# Designing a minibinder against the CBM20 domain of human GPCPD1

The surface of interest on the CBM20 domain of human glycerophosphocholine phosphodiesterase GPCPD1 is a patch of β-strands and neighboring loops, where aromatic and aliphatic side chains lie among polar and charged ones.

Target sequence: MTPSQVAFEIRGTLLPGEVFAICGSCDALGNWNPQNAVALLPENDTGESMLWKATIVLSRGVSVQYRYFKGYFLEPKTIGGPCQVIVHKWETHLQPRSITPLESEIIIDDGQFGI

Starting minibinder, 76 residues: LSVVQFSYKNFYLFRDRDSEDPFGPVELLGPGGEMRVVKNREELKEALREFLPNLSEEEIEEILEEFEELVREFRQ

Co-folded model of the target and the binder:
């Protein structure tokens, strides 16, 4: 495996306590199982639209498909258990987003959620 | 906020809590990342026929009944 450090960036509107998450076609993105999705973190509170980001190690030269969703990562019912993932809304555009990382470090600016 | 989530043969179905109809709207996520938003029971059946063409009509009805039951349980 030749690694690529890929930073995924998105903006959009969330309900209180909601986060963006990314889910996709590889192990690192949960193999399309939303319970294994990666939560994004807000990077800067710059006013109108906050940037949300996750940095994920992917295989260089391997095509990956993915979608974002909005939702909640709730505390586990038992201490030390897995977070409970609640999906509120997926990106519903017809085709998933796609990349093939070709460099050791890449930033992917995916713009607005759902567009 | 409550969302009903159901999975069958690598398909995931999600329903918005605000709908009175168990099937409207439903977001369907397929195994290759395909997304379909359906508005009613008939649209969901058509989507299942498209994505899982080997299903019989009886199997489709069983899936719909299981989803309805799950929605009912979540209304508590």
């Amino acid at each position: 495996m030749t690694p690529s450090q890929v930073a995924f960036e998105i903006r959009g509107t969330l309900l209180p306590g909601e986060v963006f998450a990314i889910c996709g076609s590889c192990d690192a993105l949960g193999n399309w199982n939303p319970q294994n999705a990666v939560a994004l973190l807000p990077e800067n509170d710059t006013g109108e639209s906050m940037l949300w980001k996750a940095t994920i190690v992917l295989s260089r030269g391997v095509s990956v498909q993915y979608r974002y969703f909005k939702g909640y990562f709730l505390e586990p019912k038992t201490i030390g258990g897995p977070c409970q993932v609640i999906v509120h809304k997926w990106e519903t555009h017809l085709q998933p987003r796609s990349i093939t990382p070709l460099e050791s470090e890449i930033i992917i600016d995916d713009g607005q959620f759902g567009i | 906020l409550s969302v009903v989530q159901f999975s069958y043969k690598n398909f995931y179905l999600f329903r918005d809590r605000d709908s009175e109809d168990p099937f409207g709207p439903v977001e369907l996520l397929g195994p290759g990342g395909e997304m379909r938003v359906v508005k009613n029971r008939e649209e969901l059946k058509e989507a299942l026929r498209e994505f899982l063409p080997n299903l019989s009509e009886e199997e489709i009805e069983e899936i719909l009944e299981e989803f309805e039951e799950l929605v009912r349980e979540f209304r508590q």

The target's strands contribute Q65, R67 and the stretch from V85 to W90, while its loops supply W32 to Q35, E91, T92 and P96. All structures and binding outcomes here are computed predictions, with no measurements behind them. Each candidate is compared with the parent sequence, meaning the best design up to that point.

## 1. G32Q

Binder G32 lies in a loop, and its contacts are unknown because the starting design cannot be placed reliably on the target. With glutamine here, predicted affinity is far higher, and the mutation is kept. The new side chain only grazes target W32 and Q65, which hardly explains the gain. Replacing a flexible glycine may steady the loop.

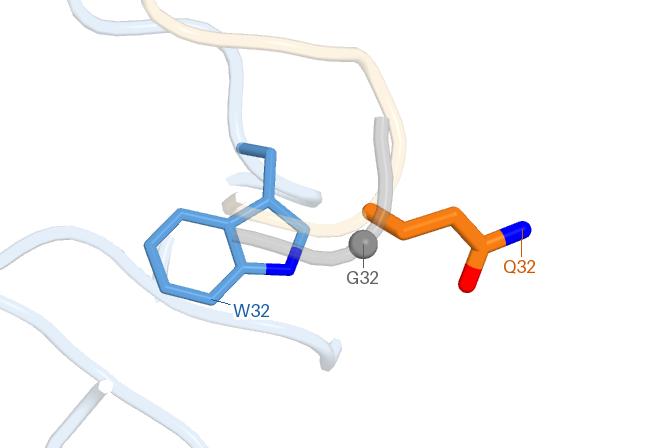
G32Q beside target W32, with the old residue in gray, the new one in orange and the target in blue. Dashes in these pictures mark polar contacts in a single prediction; only those that persist from model to model count as bonds in the text.

## 2. Y12F

On the binder's second strand, Y12 rests against target N33 and P34. Removing its hydroxyl is slightly favored by the calculation, so F12 joins the parent sequence. Phenylalanine keeps the same partners, suggesting that the ring is what this target loop needs.

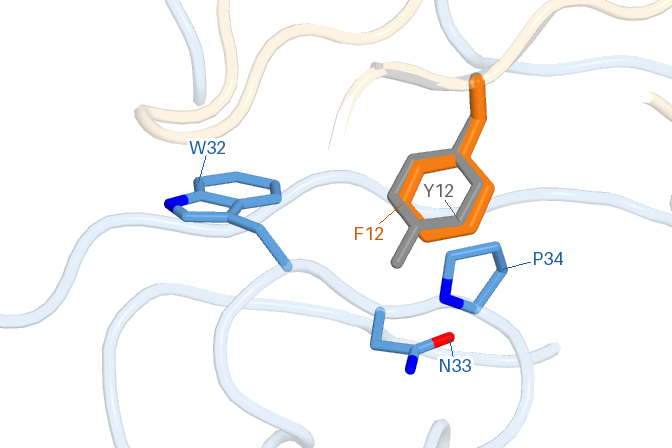
Y12F with target W32, N33 and P34.

## 3. Q5K

Q5, on the binder's first strand, lies against target I86 and hydrogen-bonds to the backbone of V87. The lysine candidate is a poorer predicted binder and is dropped. K5 trades those interactions for glancing contact with target N33, P34 and Q35, while binder V3 gains contact with V87. A positive charge may be unwelcome on a surface that already carries R67 and K89.

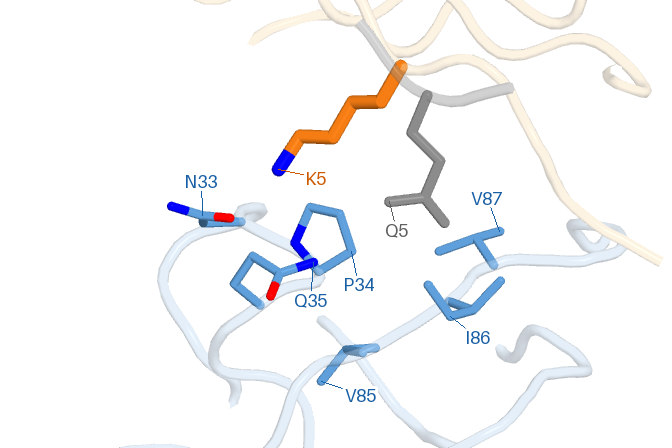
Q5K with target N33 to Q35 and V85 to V87.

## 4. Q5D

Aspartate now replaces the same glutamine, the partner of target I86 and the V87 backbone. Predicted affinity is essentially unchanged, and the parent sequence keeps Q5. D5 merely brushes target Q35, and binder V3 again picks up V87. Because aspartate also gives up the hydrogen bond, lysine's penalty more plausibly comes from its charge or length.

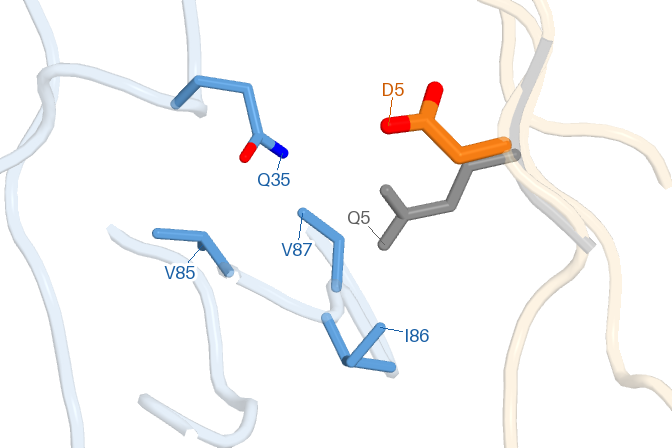
Q5D with target Q35, V85, I86 and V87.

## 5. L1Q and Q5T

This candidate mutates the binder's N-terminal L1, which touches target Y72, and Q5, which engages I86 and V87. The pair is expected to hurt binding and is discarded. Neither new residue holds a steady contact. Binder E27 also loses its hydrogen bond to the target W90 backbone, although binder Q32 gains a backbone hydrogen bond with target W32. The losses may outweigh that gain, but neither mutation can be blamed alone.

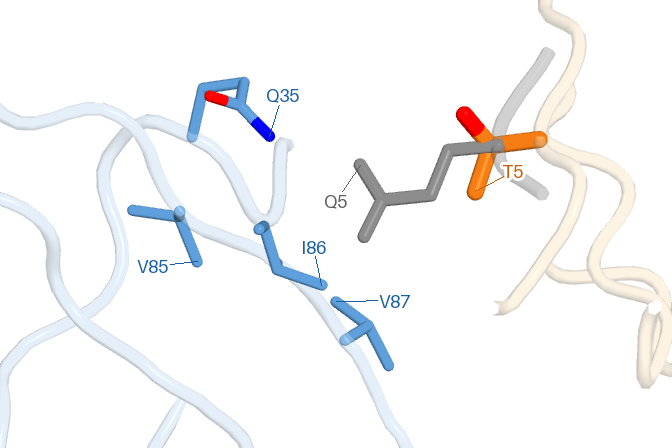
Q5T with target Q35 and V85 to V87.

## 6. F14W

From the binder's second strand, F14 reaches target P34, V87 and W90. Tryptophan lowers predicted affinity and is not adopted. It meets the same residues, but binder E27 shifts its packing from target W90 and T92 to K89. The larger ring may crowd the site and disturb its neighbors.

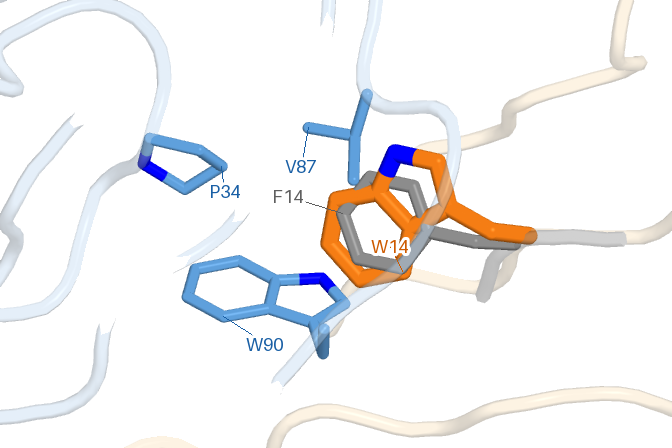
F14W among target P34, V87 and W90.

## 7. F14S and M35L

Binder F14, in contact with target P34, V87 and W90, changes together with fourth-strand M35, which lies against target R67, W90 and T92. The result is a better predicted binder, and both mutations carry forward. S14 only skims V87, L35 retains methionine's partners, and binder E27 loses contact with T92. Serine may relieve crowding, or the less flexible leucine may fill its site more economically; this candidate cannot separate the two.

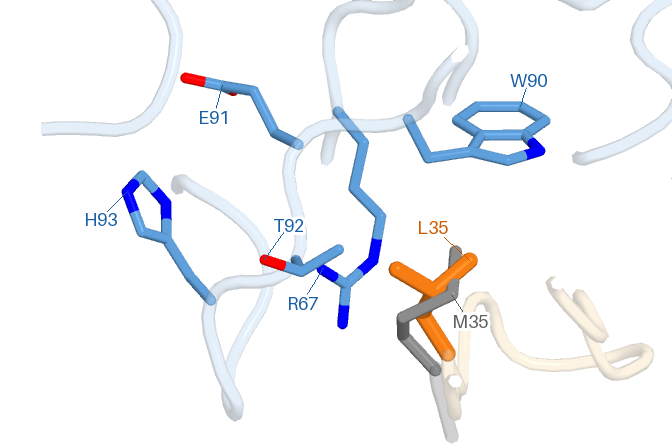
M35L with target R67 and W90 to H93.

## 8. D16S

D16, on the binder's second strand, has no lasting contact with the target. Serine is disfavored by the calculation, so aspartate stays. S16 is no more engaged, yet binder L1 moves from target Y72, L74 and I86 to L15 and H88, and binder E27 forms a salt bridge with K89. Local contacts do not explain the loss, which could be an indirect effect of removing a negative charge.

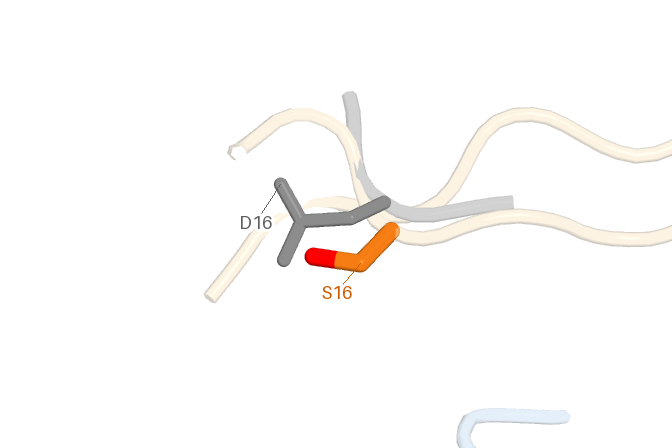
D16S, with no target residue near enough to be drawn.

## 9. L29W

On the binder's third strand, L29 leans on target W90. Predicted affinity is far lower with tryptophan, and leucine is retained. The mutant has no dependable placement on the target, so there are no new contacts to read. A likely cause is that the bulky indole cannot fit where leucine meets W90.

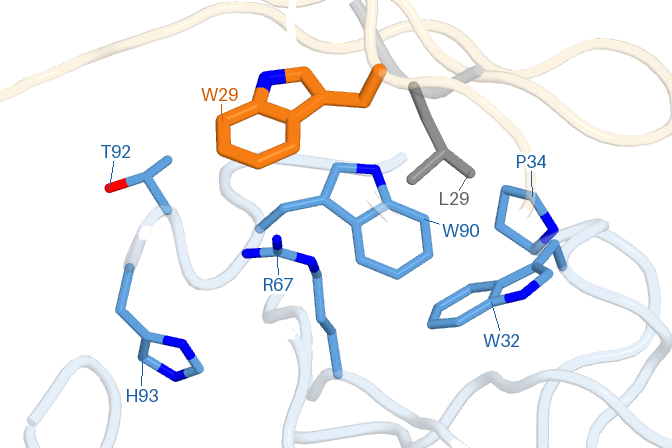
L29W with target W32, P34, R67, W90, T92 and H93.

## 10. L1V

In the parent sequence, binder L1 contacts target Y72, L74 and I86. Shortening it to valine is expected to help slightly, and V1 is kept. Valine makes no persistent target contact, so the contacts do not account for the gain, but they suggest that packing by this terminal residue is dispensable.

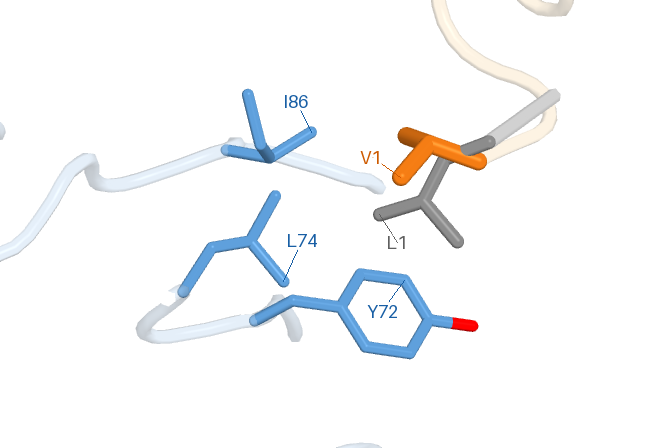
L1V with target Y72, L74 and I86.

## 11. L35S

Binder L35 nestles against target R67, W90 and T92. Serine makes a far poorer predicted binder and is rejected. No reliable complex emerges, probably because a small polar side chain cannot cover the W90 ring and the aliphatic parts of R67 and T92.

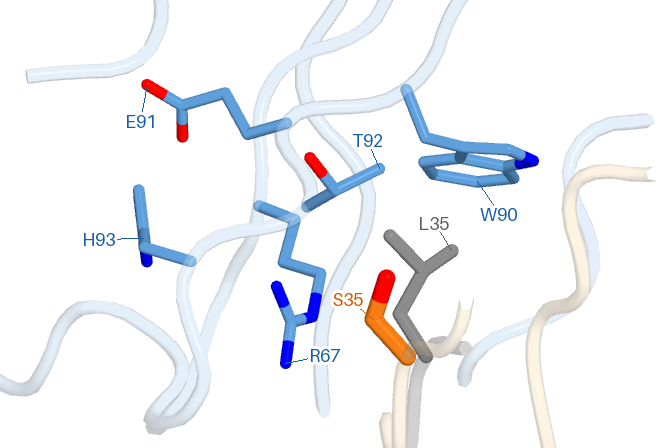
L35S with target R67 and W90 to H93.

## 12. L35Q

Glutamine takes the place of the same leucine beside target R67, W90 and T92. The calculation strongly disfavors it, and L35 remains. Again the binder cannot be positioned with confidence. Glutamine is close to methionine in size, so length alone seems insufficient: the site appears to need a hydrophobic side chain.

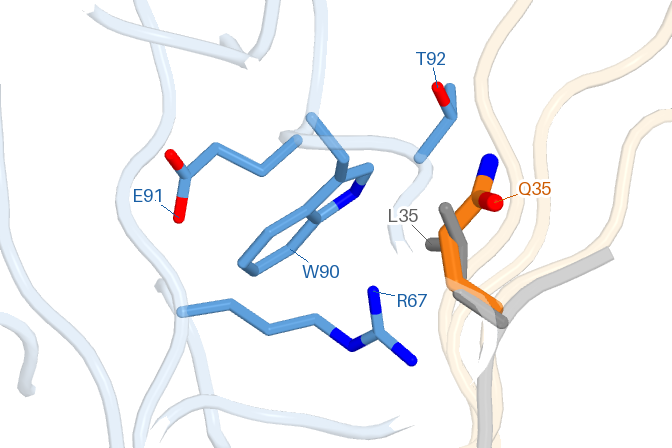
L35Q with target R67, W90, E91 and T92.

## 13. S14L

Binder S14 makes only light contact with target V87 and W90. With leucine, predicted affinity is much lower, so serine stays. L14 presses against V87, but binder V3 loses I86, and binder E27 exchanges its packing against K89 and W90 for a salt bridge to K89. As with F14W, enlarging this residue seems to disrupt neighboring contacts. Shape may matter too, since earlier parent sequences accommodate phenylalanine.

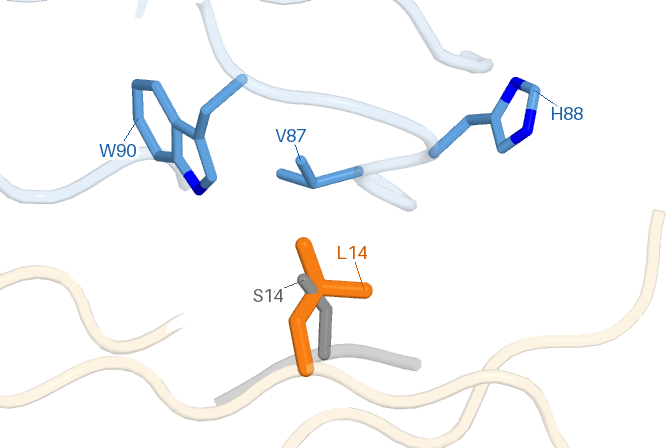
S14L with target V87, H88 and W90.

## 14. Q5T and D16S

Binder Q5 now hydrogen-bonds to the target backbone at V85 and V87 and lies against I86, whereas D16 has no stable partner. Mutating both is expected to hurt, and neither change is kept. T5 only grazes I86 and V87, and S16 brushes H88. Binder Q32 gains a backbone hydrogen bond with target W32, but binder L35 and V37 lose R67 and T92, respectively. D16S is already disfavored alone, so threonine's share is uncertain.

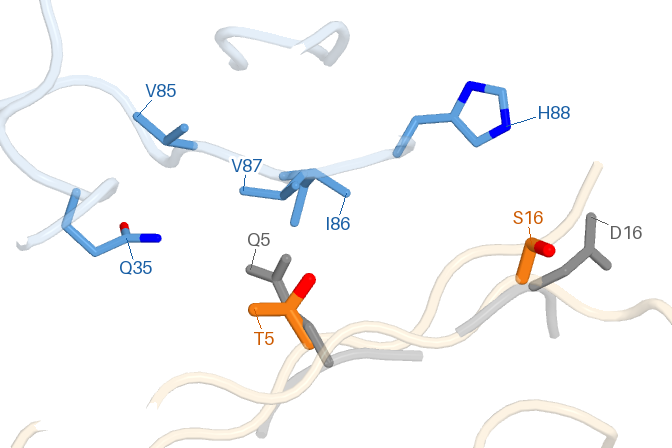
Q5T and D16S with target Q35 and V85 to H88.

## 15. V1L and Q5T

Binder V1, free of steady contacts, reverts to leucine, while threonine replaces Q5 alongside target V85 to V87. Predicted affinity is lower, and the parent sequence stands. L1 regains target Y72, L74 and I86, but T5 scarcely reaches V87. The reversion undoes a slight gain, and threonine's short, branched side chain may add to the cost, though it is never tested alone.

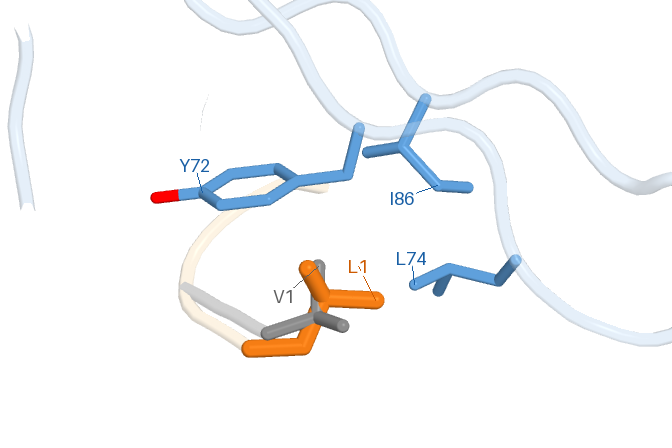
V1L with target Y72, L74 and I86.

## The final design and what this target wants

The best design is candidate 10, which carries L1V, Y12F, F14S, G32Q and M35L. It is a far better predicted binder than the start, with a moderately confident modelled interface.

Final sequence: VSVVQFSYKNFFLSRDRDSEDPFGPVELLGPQGELRVVKNREELKEALREFLPNLSEEEIEEILEEFEELVREFRQ

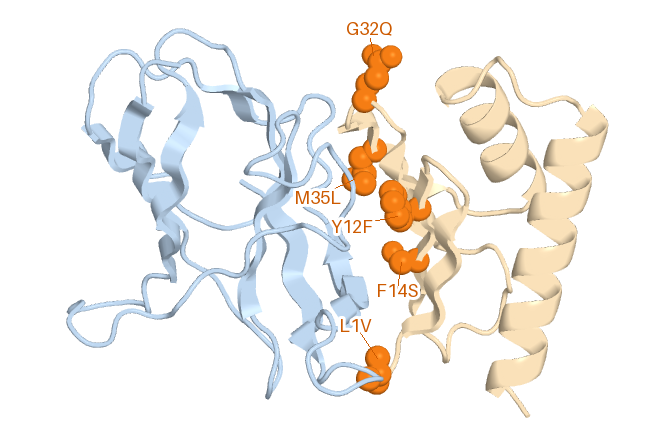
The final complex, with the target in pale blue, the binder in pale orange and the side chains that differ from the start as orange spheres.

The predictions favor medium-sized hydrophobic side chains around target W90: binder L29 meets W90 and W32, and binder L35 meets W90, R67 and T92. An aromatic ring at binder position 12 suits target N33 and P34. Along the target's V85 to H88 stretch, binder V3 supplies packing and Q5 supplies hydrogen bonds to the backbone, although aspartate at position 5 fares about as well in an earlier parent sequence.

Other binder contacts are modelled but untested by mutation. E27 lies against target K89 and W90 and hydrogen-bonds to the W90 backbone, G33 makes a backbone hydrogen bond with R67, and V37 touches T92.

Where the binder makes little contact, the calculation favors glutamine over glycine at 32, serine over leucine at 14, aspartate over serine at 16 and, slightly, valine over leucine at 1. It argues against polar residues at 35, tryptophan at 29, added bulk at 14 and lysine at 5.